Student: How does a binder cover a site that mixes oily and charged side chains without burying a charge unpaired? That is the problem on this NadR/Ttd14 AAA domain-containing protein from Flavobacteriaceae.

The target sequence is MNTIIGLRGKGGSGKTTTIGKLFELLEKNGYEIQSSSFGKIGIDFKAILIKKNIKIGLSSWGDSYDLVFNALKELMDDECMICVCACRTYDRINPGTNAAITQFTNYKHKFIEKTVANNTITIDEASSKDADVLFAEIEKLFKI

The starting nanobody is EVQLVESGGGLVQAGGSLRLSCVASGIAIKHKILAWYRQPPGNERDWVATIMGTETGYADSVKGRFTVSRDNAKNTLYLQMNSLEPEDTATYYCWDWATNIWGQGTLVTVSS

Folding the sequences together gives this model.
Amino acid sequence: MNTIIGLRGKGGSGKTTTIGKLFELLEKNGYEIQSSSFGKIGIDFKAILIKKNIKIGLSSWGDSYDLVFNALKELMDDECMICVCACRTYDRINPGTNAAITQFTNYKHKFIEKTVANNTITIDEASSKDADVLFAEIEKLFKI
Amino acid sequence: EVQLVESGGGLVQAGGSLRLSCVASGIAIKHKILAWYRQPPGNERDWVATIMGTETGYADSVKGRFTVSRDNAKNTLYLQMNSLEPEDTATYYCWDWATNIWGQGTLVTVSS
């Protein structure tokens, strides 16, 4: 039942922005950030949101095994039911960001591919679309 | 169209205080992740503070001296800056995380 959702994409594709847009969607839909759960390194962040008994962890760190693993470990130690994180489409170093996700065998794993911007869709539009997909996936898991 | 407009900068002596404002249009700031950054003369932009729901975060160099807040009714983000030091001299920008939109900035000069 507990699930890790990995937003998979190359560097610079808008993964951090997408997870931030997901935070805003969750807050707009009645989730509230848990006290003292906000963490920031550079442009990336970690946060936990709560609505009733539902606890969702977000982490936008996605460039290395250690960043992804440590963020997920903290979210799971705080008993998040769903953890949304970033990871790379292709890991250049082993173990990589995909391995950091899949080693948590007590969680189900689901990957959502980042929409790639092109001549007809901007990075902002692609990130908004992906945030909507992530939000919908979360709602399916809780049937809300 | 989303716009962010900063104001409240100026010249202040060391130890003084200023309050910066960032008025948003085209979006409601409720539920947004918003931040203040600053760019010292000749340097890169440095993070200052973030507001995210009811949570705030601060760079170590400003902790205890600066406070970020927002007024949803006025659609305005604030930065209260106390105990200003010459090293706080910079152009201050507000930033909307989700759209990656910056304001034009407001200059703060702290003299000794």

Tutor: The site combines a helix rich in lysine and glutamate with hydrophobic residues from nearby loops and strands. Every structure and outcome here is a model's prediction, not a laboratory measurement. Numbering runs sequentially along each chain, with no antibody scheme. Each mutant is built on and compared with the incumbent, the best design so far.

Student: With A98E in CDR3, would the binder be predicted to hold the target more firmly?

Tutor: No, far less firmly. Binder Ala98 rests against target Lys21 and forms a backbone hydrogen bond to it, whereas the mutant cannot be placed with confidence. Glutamate might seem suited to a lysine, but target Glu24 is also close and may repel it.

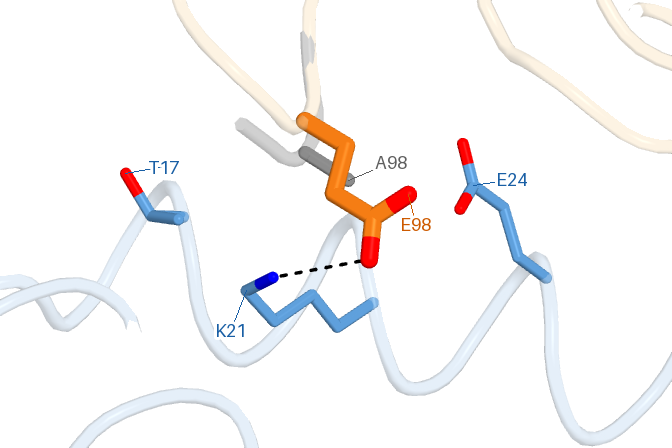
A98E beside target Thr17, Lys21 and Glu24, with the old side chain gray, the new one orange and target residues blue. These views use one predicted model apiece and draw its polar contacts as dashes; the text follows the consensus of the predictions, so the two can differ.

Student: How does predicted binding shift, if at all, with D96A in CDR3?

Tutor: It hardly shifts. Binder Asp96 sits near the like charge of target Glu24, and alanine makes no lasting contact. However, binder Lys32 loses its salt bridge to Glu24, and binder Met52 loses target Ile33. These losses may cancel any relief from repulsion, and Asp96 stays.

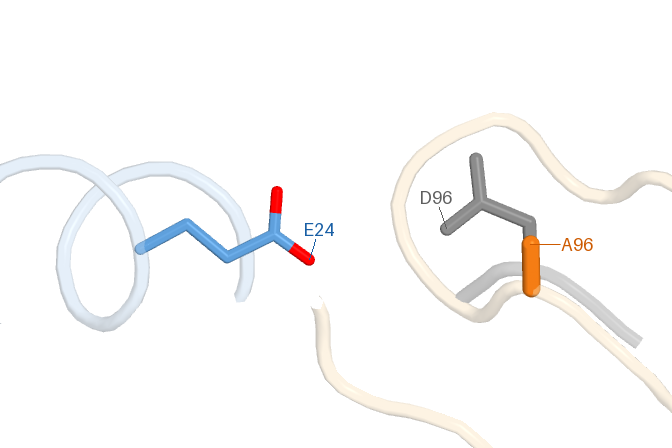
D96A near target Glu24.

Student: Does predicted binding rise after M52L in CDR2?

Tutor: Yes, it rises, and this mutant becomes the incumbent. Methionine lies against target Phe23, Ile33, Phe38, Phe45 and Ala47, while leucine keeps only the first three. Its shorter reach doesn't explain a gain, but a less flexible hydrophobic side chain may cost less to fix in place.

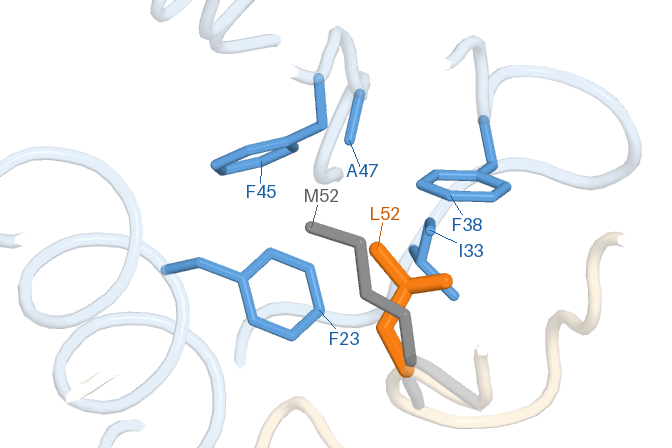
M52L among target Phe23, Ile33, Phe38, Phe45 and Ala47.

Student: Would I33F in CDR1 give a firmer modelled hold?

Tutor: No, a much weaker one. Binder Ile33 nestles against target Gly20, Phe23 and Phe45, with a backbone hydrogen bond to Glu24. With phenylalanine the model finds no reliable arrangement, so there are no new contacts to reveal the cause.

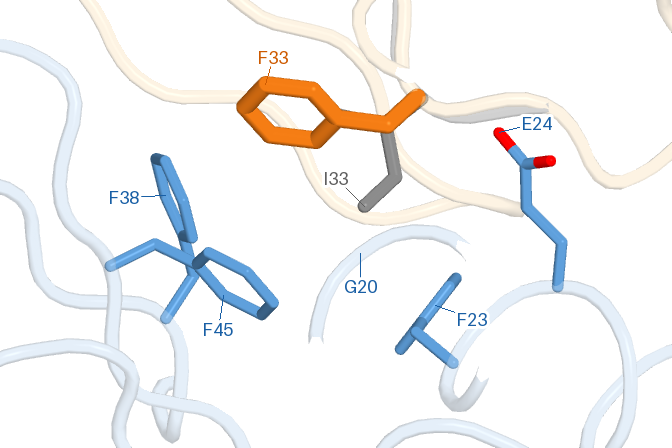
I33F overlaid on the incumbent's pose, with target Gly20, Phe23, Glu24, Phe38 and Phe45.

Student: Which way, if any, does E55L in CDR2 move predicted binding?

Tutor: Downward. Both side chains touch target Ile33 and Ser35, but only glutamate can hydrogen-bond to the backbone of target Ser36. Contacts also shuffle elsewhere, with binder Trp47 trading target Lys40 for Ile41 and Gly42. The lost bond plausibly matters most, since an exposed loop backbone benefits from a polar partner.

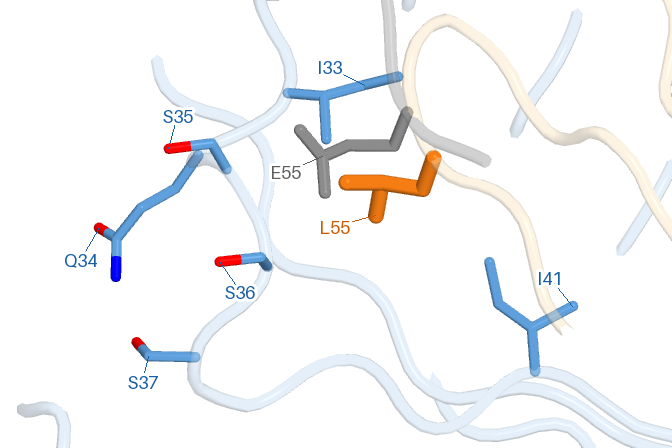
E55L beside target Ile33, Gln34, Ser35, Ser36, Ser37 and Ile41.

Student: Is binding expected to rise after G53D in CDR2?

Tutor: No, it falls steeply. Binder Gly53 just grazes target Phe23, Glu27 and Ile33, and the mutant yields no trustworthy pose. Aspartate would put both bulk and negative charge near Glu27, and either could be responsible.

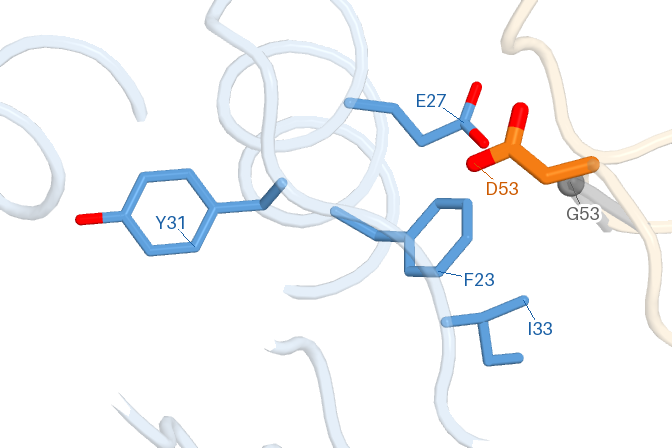
G53D overlaid on the incumbent's pose, with target Phe23, Glu27, Tyr31 and Ile33.

Student: Had A98T been chosen, would the predicted grip be firmer?

Tutor: Yes, firmer. Threonine keeps alanine's contact and backbone bond with target Lys21, adds contact with Gly20 and Glu24, and hydrogen-bonds to Glu24. Binder Trp97 meanwhile loses target Ile43. A modest, uncharged side chain seems to be accommodated against this helix, and A98T joins M52L in the incumbent.

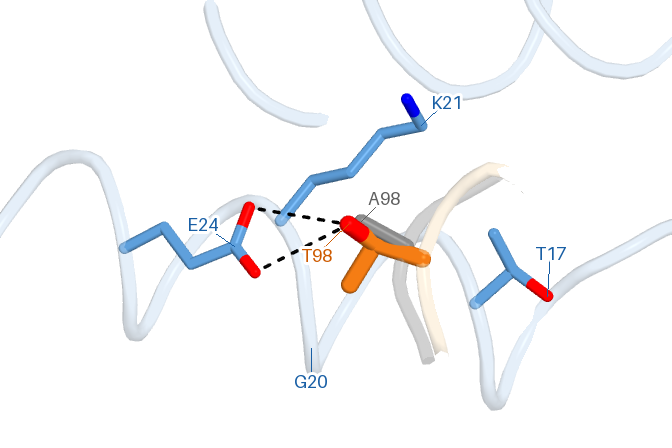
A98T against target Thr17, Gly20, Lys21 and Glu24.

Student: What does W97L in CDR3 do to computed binding?

Tutor: It shifts it upward, so this replacement is carried forward too. Leucine touches target Thr16 and Phe45, just as tryptophan does. Around it, binder Ile33 gains target Phe45 and binder Trp47 gains target Phe38. Binder Ile33 also gives up target Gly20 and its backbone bond to Glu24, and binder Thr98 loses its backbone bond to target Lys21. Perhaps the smaller side chain lets the binder settle toward the aromatic patch.

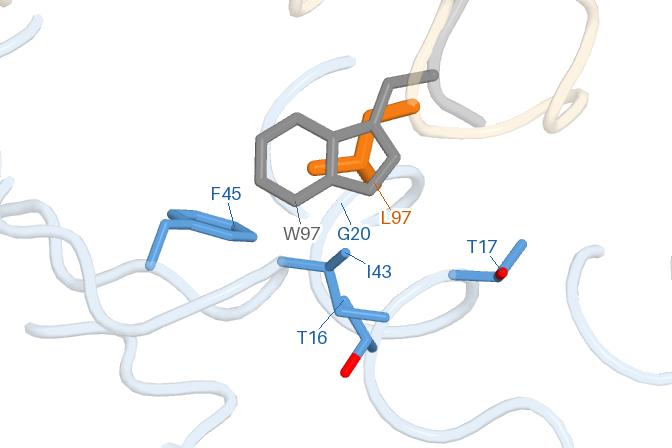
W97L among target Thr16, Thr17, Gly20, Ile43 and Phe45.

Student: Does predicted binding rise with T99H in CDR3?

Tutor: No, it stays about flat. Binder Thr99 has no persistent partner, and histidine only brushes target Asp124. Binder Ile33 recovers target Gly20 and the backbone bond to Glu24, but binder Leu97 loses target Thr16 and Phe45. That looks like an even trade, and the incumbent stands.

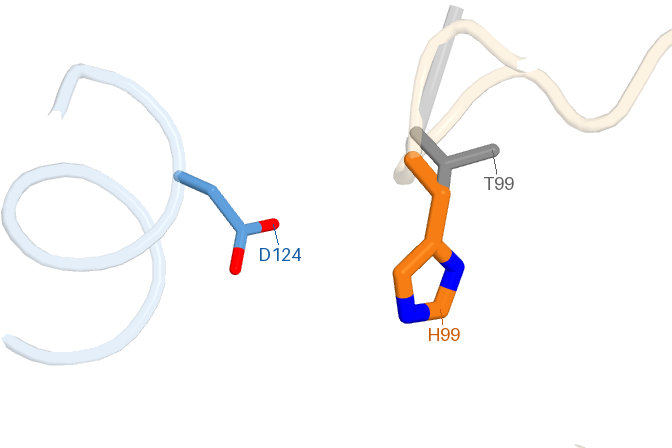
T99H near target Asp124.

Student: With I33Y, would the modelled binder hold on more firmly?

Tutor: No, about as firmly as before, so isoleucine stays. Binder Ile33 now touches target Phe23 and Phe45, whereas tyrosine touches Phe38 and Phe45. Binder Leu52 gains target Phe45, and target Phe38 exchanges binder Trp47 for binder Glu55.

Student: Why is tyrosine tolerated when phenylalanine isn't?

Tutor: The contacts don't settle it. The hydroxyl may matter, or A98T and W97L, both absent from the phenylalanine mutant, may change the available room. We cannot conclude that rings are simply too large here.

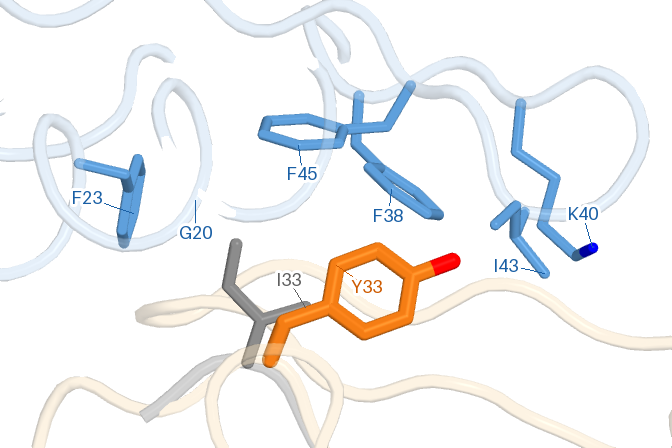
I33Y among target Gly20, Phe23, Phe38, Lys40, Ile43 and Phe45.

Student: How does expected binding respond to K32N in CDR1?

Tutor: It drops sharply. Binder Lys32 lies along target Glu24 and forms a salt bridge with it, while the shorter, neutral asparagine scarcely reaches it. Binder Thr98 also loses target Gly20 and its hydrogen bond to Glu24. Even with binder Asp96 no longer near that glutamate, the mutant suffers, which suggests the charge pair anchors this side of the interface.

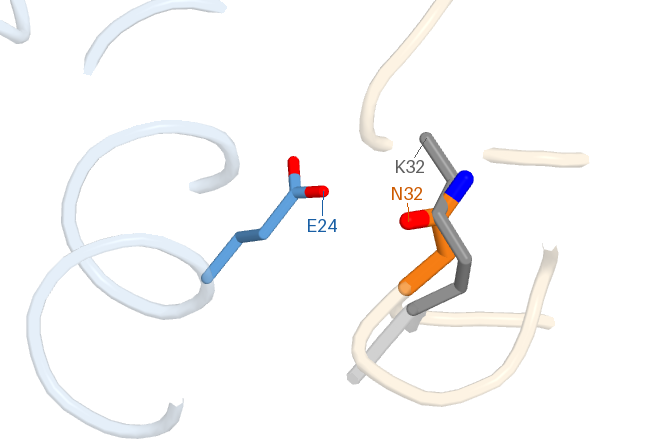
K32N beside target Glu24.

Student: Does computed binding go up after I33S?

Tutor: No, it goes down a long way, and no dependable pose emerges. Serine is small and polar, so it probably cannot replace the hydrophobic cover that binder Ile33 gives target Phe23 and Phe45.

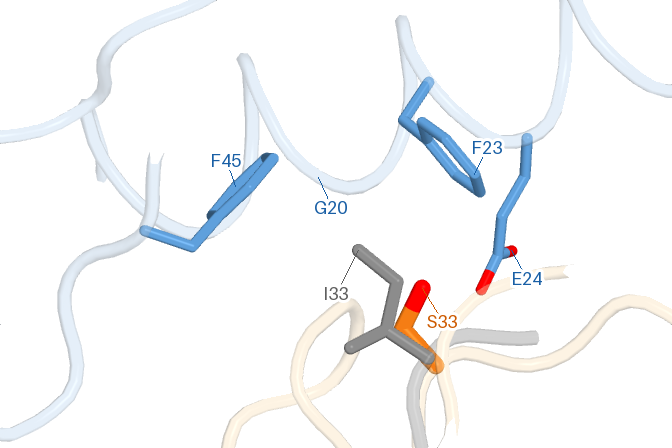
I33S with target Gly20, Phe23, Glu24 and Phe45.

Student: On the present incumbent, would G53D give a firmer predicted hold?

Tutor: No, again a far weaker one, though this time there is a pose to inspect. Where glycine skims target Phe23, Glu27 and Ile33, aspartate presses on Ile33 alone. Binder His31 loses target Lys28, binder Ile33 loses target Phe23, and binder Trp47 moves from target Phe38 to Gly42 and Ile43. The binder appears to be pushed out of its seat.

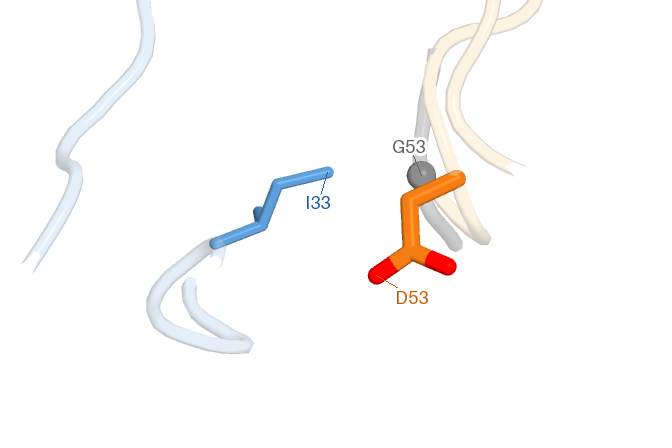
G53D beside target Ile33, with the old binder overlaid on the new pose.

Student: Does I33N shift predicted binding?

Tutor: Yes, far downward, and the binder's placement becomes uncertain. Asparagine is close to isoleucine in size, but offers an amide to target Phe23 and Phe45. Together with serine, it suggests these rings need a substantial nonpolar surface opposite them, although phenylalanine shows that this alone is no guarantee.

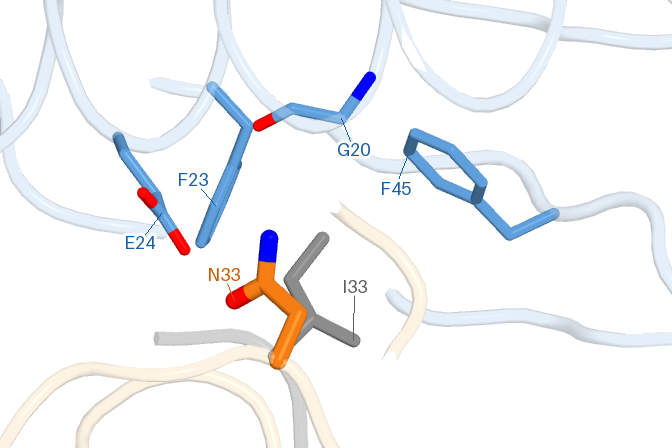
I33N with target Gly20, Phe23, Glu24 and Phe45.

Student: Is binding predicted to rise after T54K in CDR2?

Tutor: No, it stays roughly level, and the replacement is not kept. Binder Thr54 lightly touches target Glu27 and Ile33, while lysine forms a salt bridge with target Glu32. At the rim of an interface, such a pair may only repay the cost of displacing water and restraining a long side chain.

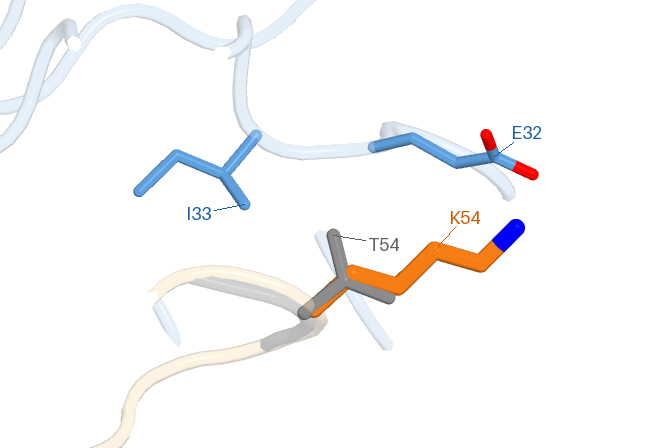
T54K near target Glu32 and Ile33.

Student: Would G53N make the modelled hold firmer?

Tutor: No, much less firm. In place of glycine's glancing contacts, asparagine leans on target Glu27 and hydrogen-bonds to it. Binder Ile33 gains target Gly20, and binder Trp47 loses target Phe38. Since neutral asparagine fares badly too, charge alone cannot explain position 53. More likely, space is tight or the loop needs a backbone shape that glycine adopts easily.

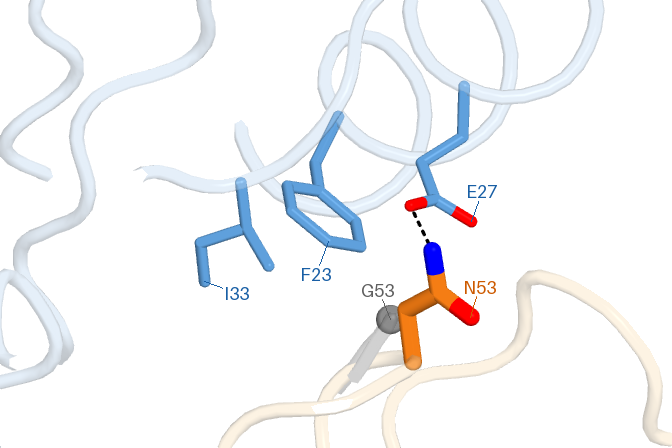
G53N beside target Phe23, Glu27 and Ile33.

Student: Where does predicted binding go with T98G?

Tutor: Upward, and the mutant becomes the incumbent. Threonine's contacts with target Gly20, Lys21 and Glu24 disappear, including its hydrogen bond to Glu24. Glycine restores the backbone bond to Lys21, and binder His31 gains contact with target Glu24. Threonine improves on alanine before W97L, so smaller need not always be better. With binder Leu97 next door, glycine's flexibility may let the backbone meet the helix more comfortably.

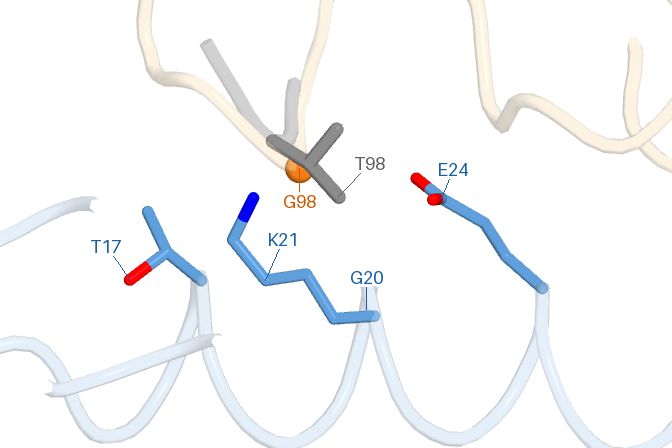
T98G against target Thr17, Gly20, Lys21 and Glu24.

Student: Which design is best overall?

Tutor: This last one, which is M52L+W97L+A98G relative to the start. It is predicted to bind far better than the starting nanobody, with a confidently modelled interface.

Its sequence is EVQLVESGGGLVQAGGSLRLSCVASGIAIKHKILAWYRQPPGNERDWVATILGTETGYADSVKGRFTVSRDNAKNTLYLQMNSLEPEDTATYYCWDLGTNIWGQGTLVTVSS

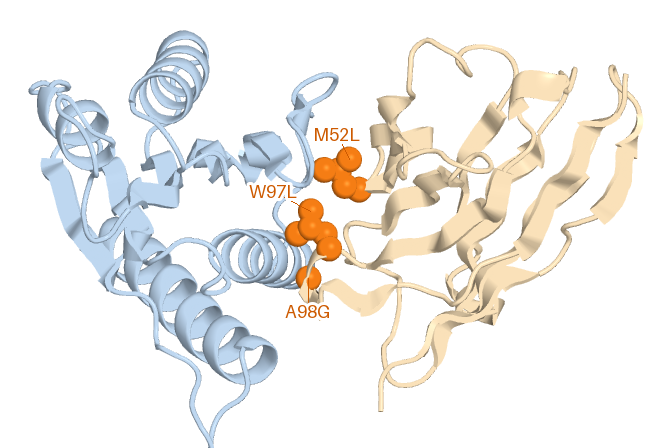
The whole final complex, with the target pale blue, the binder pale orange and side chains that differ from the start as orange spheres.

Student: So what does this target want from a binder?

Tutor: The predictions favor hydrophobic cover for target Phe23, Ile33, Phe38 and Phe45. Binder Ile33, Leu52 and Leu97 supply it, helped by Trp47 and Thr50. Leucine does better than the longer or bulkier originals at 52 and 97, and tyrosine is tolerated at 33.

Around that patch they favor specific polar partners: binder Lys32 for target Glu24, binder Glu55 for the backbone of target Ser36, and the backbone of binder Gly98 for target Lys21. Binder His31 also hydrogen-bonds to target Glu27, though no mutant tests it.

On the binder, they argue for keeping glycine at 53 and avoiding small polar residues at 33, glutamate at 98, and the loss of Lys32 or Glu55. Phenylalanine at 33 is also a risk, and the replacements tried at 54, 96 and 99 offer little. An added hydrogen bond or salt bridge seems to help only when the rest of the interface stays well seated.